A methionine on a short helical stretch marks this site on a bacterial CENP-V/GFA domain-containing protein, amid neighbouring strands and loops. The binder is an antibody Fv. All structures and effects on binding described here are inferred by computation, not observed.

Target sequence: MTLKTHSGSCHCGAVRFTADVDIAEGTIKCNCSSCTKARSWLLFVPADRFHLVTDSASQATYQWTPPGRIEPTIQFHFCKICGIRTPGRGELQAMGGAFYAVQVPLLDDIDPEELAAAPTQYVDGRHDRFDQQPSDIRFL

Starting design: VH: QVQLKQSGPGLVQPSQSLSITCTVSGFSLSSYSIHWVRQSPGKGLEWLGVIYRFGRTAYNTPFTSRLSINKDNSKSQVFFKMNSLQSNDTAIYYCARGHSFLNTVPGYWGQGTLVTVSA VL: DILLTQSPVILSVSPGERVSFSCRASQSVDDDLHWYQQRTNGSPRLLIKYADDLADGIPSRFSGSGSGTDFTLSINSVESEDIADYYCQQSRSESLTFGAGTKLELK

The predicted pose of the binder on its target:
Amino acid sequence: MTLKTHSGSCHCGAVRFTADVDIAEGTIKCNCSSCTKARSWLLFVPADRFHLVTDSASQATYQWTPPGRIEPTIQFHFCKICGIRTPGRGELQAMGGAFYAVQVPLLDDIDPEELAAAPTQYVDGRHDRFDQQPSDIRFL
Amino acid sequence: QVQLKQSGPGLVQPSQSLSITCTVSGFSLSSYSIHWVRQSPGKGLEWLGVIYRFGRTAYNTPFTSRLSINKDNSKSQVFFKMNSLQSNDTAIYYCARGHSFLNTVPGYWGQGTLVTVSA
Amino acid sequence: DILLTQSPVILSVSPGERVSFSCRASQSVDDDLHWYQQRTNGSPRLLIKYADDLADGIPSRFSGSGSGTDFTLSINSVESEDIADYYCQQSRSESLTFGAGTKLELK
């Protein structure tokens, strides 16, 4: 029920960060094409609750404009050394501005009992329906 | 079912404060924005402000000095407070949820709260 | 603020007719233009989002079109339950604005 500062990292350690998270508020799984390929399990934090500890040069960036959009919504990052998807950055009015999308497994100090109790929200990003669960969640 | 239930109608004396609680169910306040909009015969539908999922607020310029929006995610409640009401603040006040967690188009509306400011 | 001008103020039609509502923005809002229905004593109900995307649970007789500054809501065959006020709303700016509305009534 309260924000806690968590430390996170890629596999090789070249990317490290902190994020202030209340895991009880839940996590998200999405079936859009990018999230499917990345096996995304996400939480979002506003930019002022996220701090990259390591040099940003340790990350590469991927960005594209999804069908039906006029501009990209998120910068996807990954570690240049181990390839792990690291926190992506976006800016959306619905998020109140700048935010980070954090892969839950990158958080190194999450209490497993708290994570297990946290709700998971499934969203149908493949059909741009982020208010609805996909009809098929078997592989998420 | 997504529902937004507002505290009941109010009679407010001039120069006093208005408080409305919007109690939500069927979704988490940690995932969605909540807008406040009022409707009056003279000005129609008028956007007042928003609280975004992470707690940042934005207010329509005429209201910045007298409006505050707060929430308690664990109680599923959004609190609207407006100070220094005058008779032209008489309106129906609505809370409305953003349509999805990625867009903030007001998509689900409360029942409205009629607020009358005595002359 | 972005001004939305709706016309006409009142539409009077017979059941089964096609009707169109106009909304004109004072500056381009791209496709960030949305339509609402409000029945007497009811709350606004989202009909169309992003100019042409039908909201969940809205009958297919409703459609939207337009981009930039000129937008249209259409009801292809009016039913008695469609008697309501109709509003456009833009979300291009953080400060949302609404049109003044068009009243739909039956002859």

Binder residues are labelled HC (heavy chain) or LC (light chain), and all others belong to the target. Numbering is sequential along each chain.

## Step 1

With HC R53M and LC E94T, S95P and L96F, predicted affinity decreases sharply. HC M53 lies against target M95, as the arginine did. In CDR-L3, LC F96 reaches Q93, while LC T94 and LC P95 remain peripheral. These modest contact changes do not explain the drop.

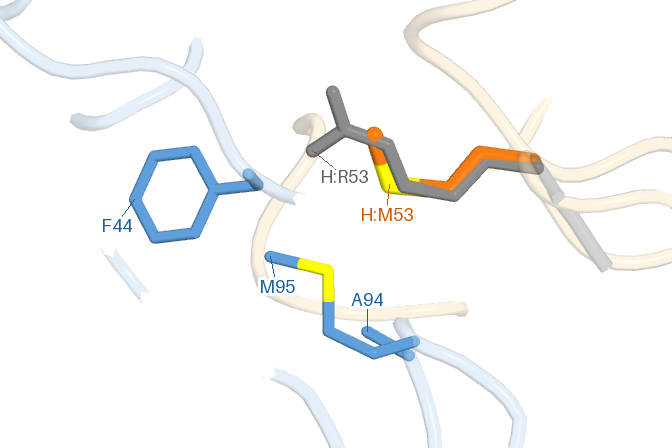
HC R53M near target F44, A94 and M95, with the old side chain gray, the new one orange and the target blue. Here and below, any dashes link polar atoms that lie close in one sampled model; the text follows the consensus of the predictions, so the two can differ.

## Step 2

HC F54M and T104L, also made on the starting design, greatly decrease predicted affinity. Originally, HC F54 in CDR-H2 covers the nonpolar patch of F44, V45, P46 and M95, and HC T104 in CDR-H3 meets Q93 and A94. The variant cannot be placed reliably, so its contacts are unknown.

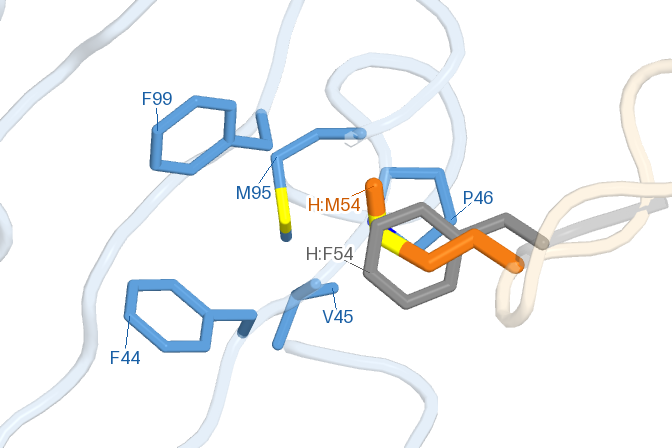
HC F54M with target F44, V45, P46 and M95.

## Step 3

Combining HC R53I, S100L and T104N with LC S91N gives a large decrease in predicted affinity. The binder shifts: HC I53 stays on M95, but HC L100 leaves F130 and D131 for I28, and HC N104 and LC N91 lose touch with Q93. Disturbed contacts at both ends of the site may be responsible.

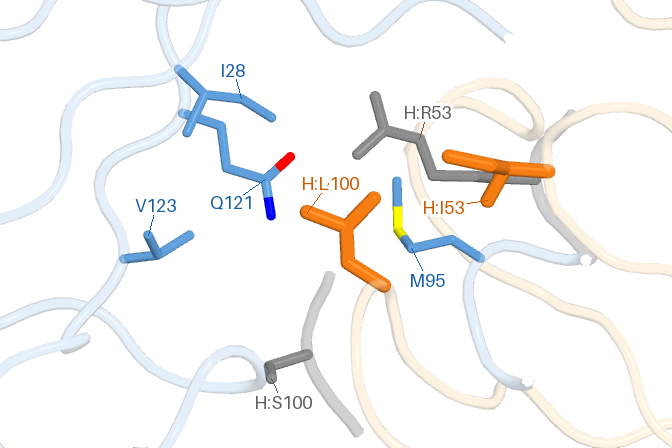
HC S100L and R53I near target I28 and M95, with the old binder overlaid on the new pose.

## Step 4

HC S28L, S31F, S100T and T104V increase predicted affinity, and this variant becomes the working design. Two CDR-H1 serines that made little or no contact give way to larger, nonpolar residues: HC L28 reaches P119 and Q121, and HC F31 spreads over G26, T27, I28 and Q121. HC T100 keeps F130, and HC V104 keeps Q93 and A94. Newly buried surface under CDR-H1 is a plausible cause, though no substitution is tested alone.

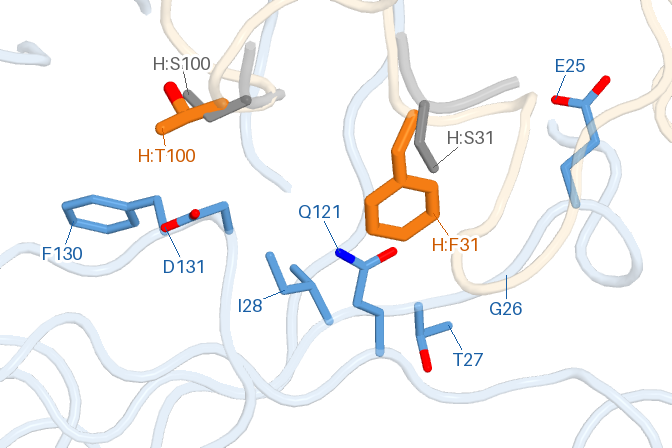
HC S31F and S100T with target G26, T27, I28, Q121 and F130.

## Step 5

After HC R53M and K-for-R exchange HC R56K, predicted affinity increases, and both are carried forward. HC M53 retains contact with F44 and M95 and adds a main-chain hydrogen bond to A94. HC K56 preserves the arginine's bond to the G96 backbone. Uncharged methionine may suit this nonpolar patch, although it does not rescue the combination in step 1.

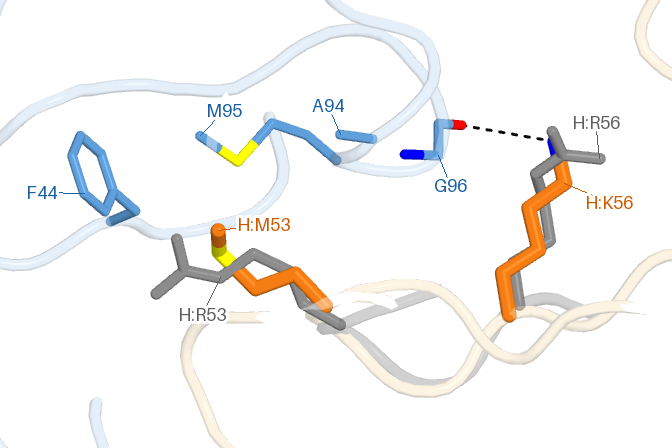
HC R53M and R56K beside target F44, A94, M95 and G96.

## Step 6

The set HC Y32F, F54V, T100Y and V104F decreases predicted affinity steeply. HC V54 holds only P46 of the patch the ring covered, and HC F104 keeps Q93 but loses A94. HC F32 still meets Q121, while HC Y100 trades D131 for I28 and F44, apparently without making up for the losses.

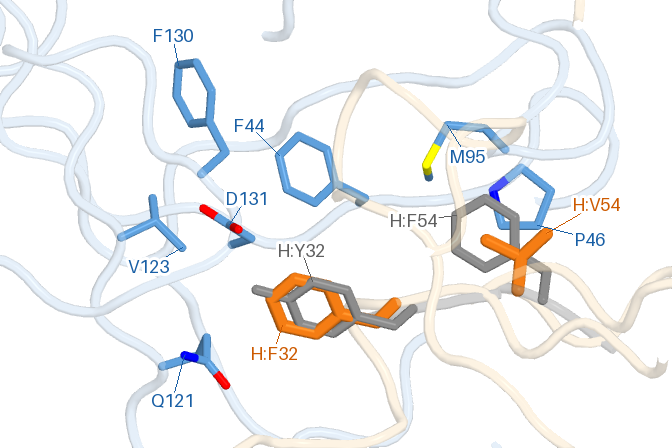
HC F54V and Y32F with target F44, P46, M95 and Q121.

## Step 7

When HC F54G is paired with HC R97K, predicted affinity decreases. HC K97 grazes D131 as before, whereas HC G54 merely brushes P46 and R49. Uncovering the hydrophobic patch is the likelier cause.

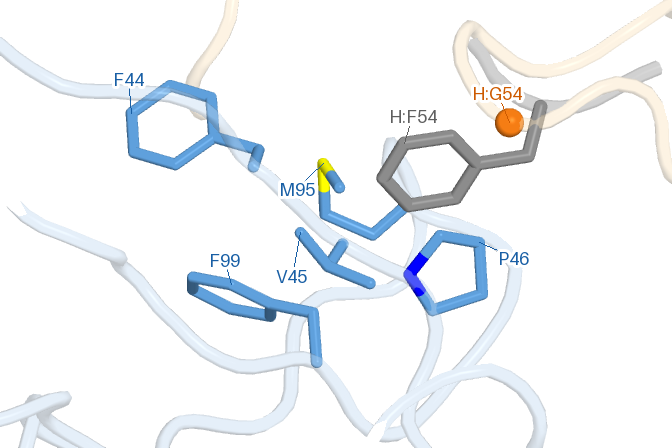
HC F54G with target F44, V45, P46, M95 and F99.

## Step 8

HC F27Y, L28V, L102R and Y108L bring a decrease in predicted affinity. HC Y27 remains marginal, and the shorter HC V28 loses T120. HC R102 leaves L92 and F130 for R69, where like charges may repel. HC L108 gives up the tyrosine's hydrogen bond and packing with D131.

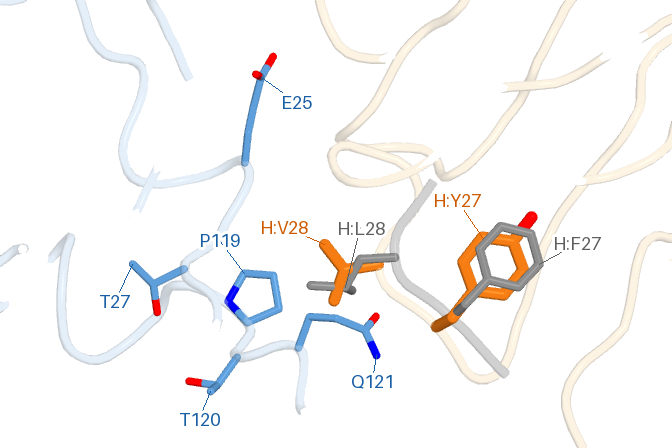
HC L28V and F27Y near target P119, T120 and Q121.

## Step 9

With HC T100S, F101P and G107A and LC S91T, predicted affinity increases, and all four join the working design. HC S100 and HC P101 both rest on F130, although the former loses D131 and the latter gives up I28, F44 and V123. HC A107 stays off the target, and LC T91 only skims Q93.

Nearby, HC H99 moves onto F130 and HC R97 bonds to its backbone. Proline restricts backbone motion, so it may hold CDR-H3 in a shape suited to F130, but the contacts alone do not establish this.

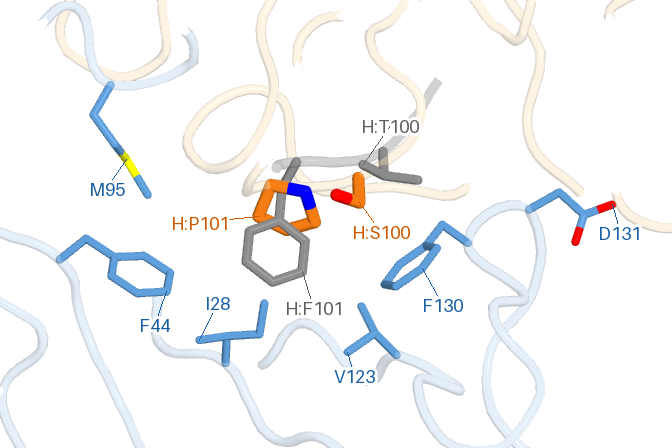
HC F101P and T100S with target I28, F44, V123, F130 and D131.

## Step 10

The reversions HC M53R, K56R and S100T, together with LC E94T, decrease predicted affinity. The pose changes, HC R53 loses F44 and the bond to A94, and HC T100 contacts D131 in place of F130. LC T94 stays at the fringe. HC R56 gains a salt bridge with D48, which seemingly does not compensate.

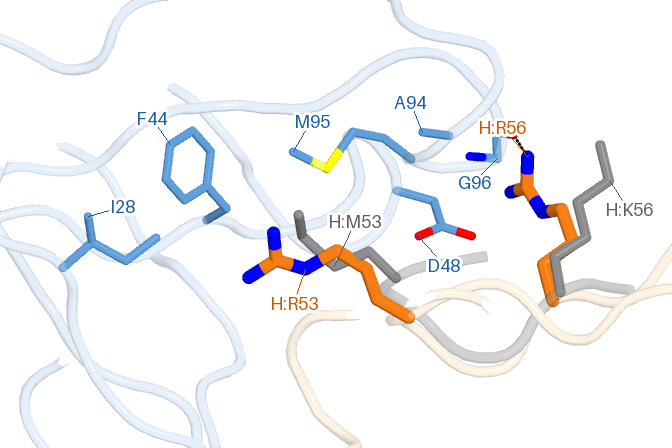
HC M53R and K56R near target F44, D48, A94, M95 and G96.

## Step 11

On restoring two original residues through HC K56R and P101F, predicted affinity decreases. HC R56 engages G96 just as lysine does, and HC F101 regains I28 and F44, while HC Y108 loses F130. The contacts offer no clear explanation, though loop shape around F130 may matter more than the ring's reach.

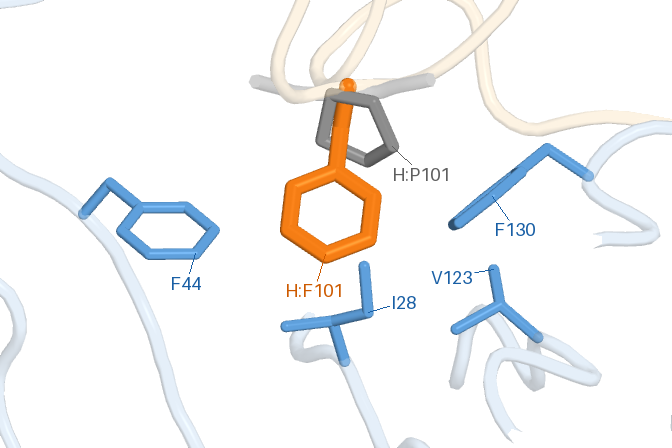
HC P101F with target I28, F44, V123 and F130.

## Step 12

HC F31M, M53R, K56R and P101F lead to decreased predicted affinity. HC M31 and HC R53 both lose F44, and the main-chain bonds to A94 and from HC L28 to Q121 disappear. HC R56 keeps G96. As in step 11, broader packing by HC F101 accompanies no net benefit.

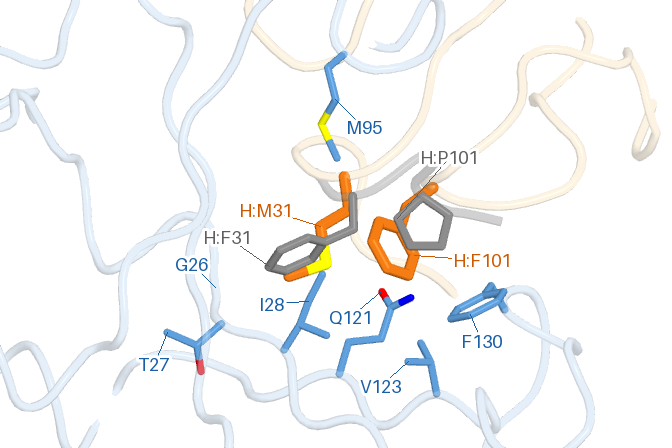
HC F31M and P101F with target G26, T27, I28, Q121 and F130.

## Step 13

Under HC F31N and F54N, predicted affinity decreases markedly. The binder shifts, leaving HC N31 with only glancing contacts away from the ring's former seat on G26 to I28. HC N54 exchanges hydrophobic packing for a bond to the M95 backbone. Small polar amides are probably poor replacements for rings on these surfaces.

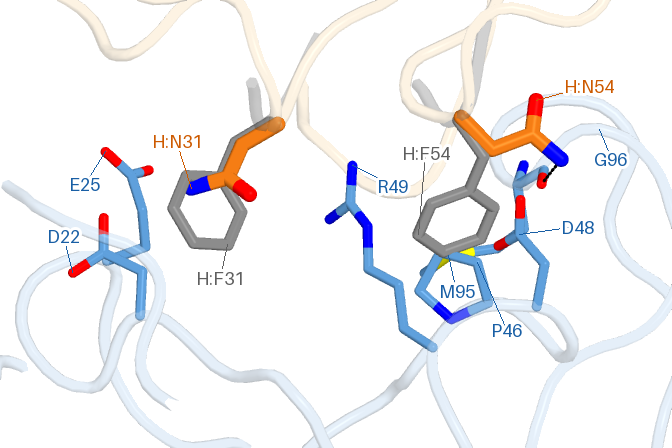
HC F31N and F54N near target E25, P46, R49 and M95, with the old binder overlaid on the new pose.

## Step 14

HC F27T, L28G, F54E and Y108R produce a large decrease in predicted affinity. HC T27 engages Q121, but HC G28 loses both P119 and Q121. HC E54 and HC R108 form salt bridges with R49 and D131, respectively, at the expense of their packing on F44, V45, M95 and F130. Surface ion pairs compete with water and may not repay that loss.

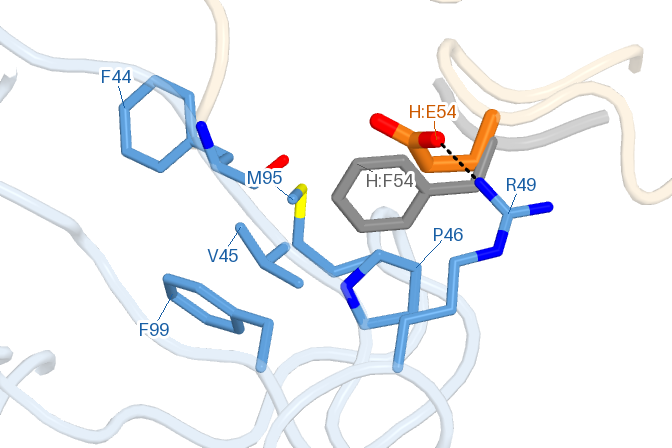
HC F54E with target F44, V45, P46, R49 and M95.

## Resulting design

The best design is that of step 9, whose predicted affinity is far above that of the start. It carries HC S28L, S31F, R53M, R56K, F101P, T104V and G107A, with LC S91T. HC position 100 has returned to serine.

Final sequence: VH: QVQLKQSGPGLVQPSQSLSITCTVSGFLLSFYSIHWVRQSPGKGLEWLGVIYMFGKTAYNTPFTSRLSINKDNSKSQVFFKMNSLQSNDTAIYYCARGHSPLNVVPAYWGQGTLVTVSA VL: DILLTQSPVILSVSPGERVSFSCRASQSVDDDLHWYQQRTNGSPRLLIKYADDLADGIPSRFSGSGSGTDFTLSINSVESEDIADYYCQQTRSESLTFGAGTKLELK

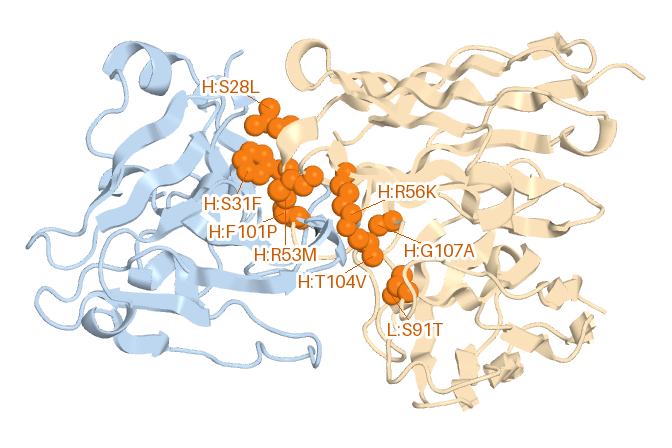
The final complex, with the target pale blue, the binder pale orange and side chains that differ from the start as orange spheres.

## What the target favors

The predictions favor a largely nonpolar interface carried by the heavy chain, although every preference is inferred from grouped substitutions. Aromatic HC F31 covers G26 to I28, and HC F54 covers F44 to P46 and M95. Every variant replacing either ring has lower predicted affinity. Aliphatic HC L28 suits P119 and Q121, HC M53 suits F44 and M95, and compact HC V104 fits Q93 and A94. HC K56 supplies a hydrogen bond to G96, while small HC S100 and rigid HC P101 join HC H99 and HC Y108 around F130.

The predictions argue against shrinking HC F54 or making it polar, placing a positive charge beside target R69, and trading hydrophobic packing for salt bridges.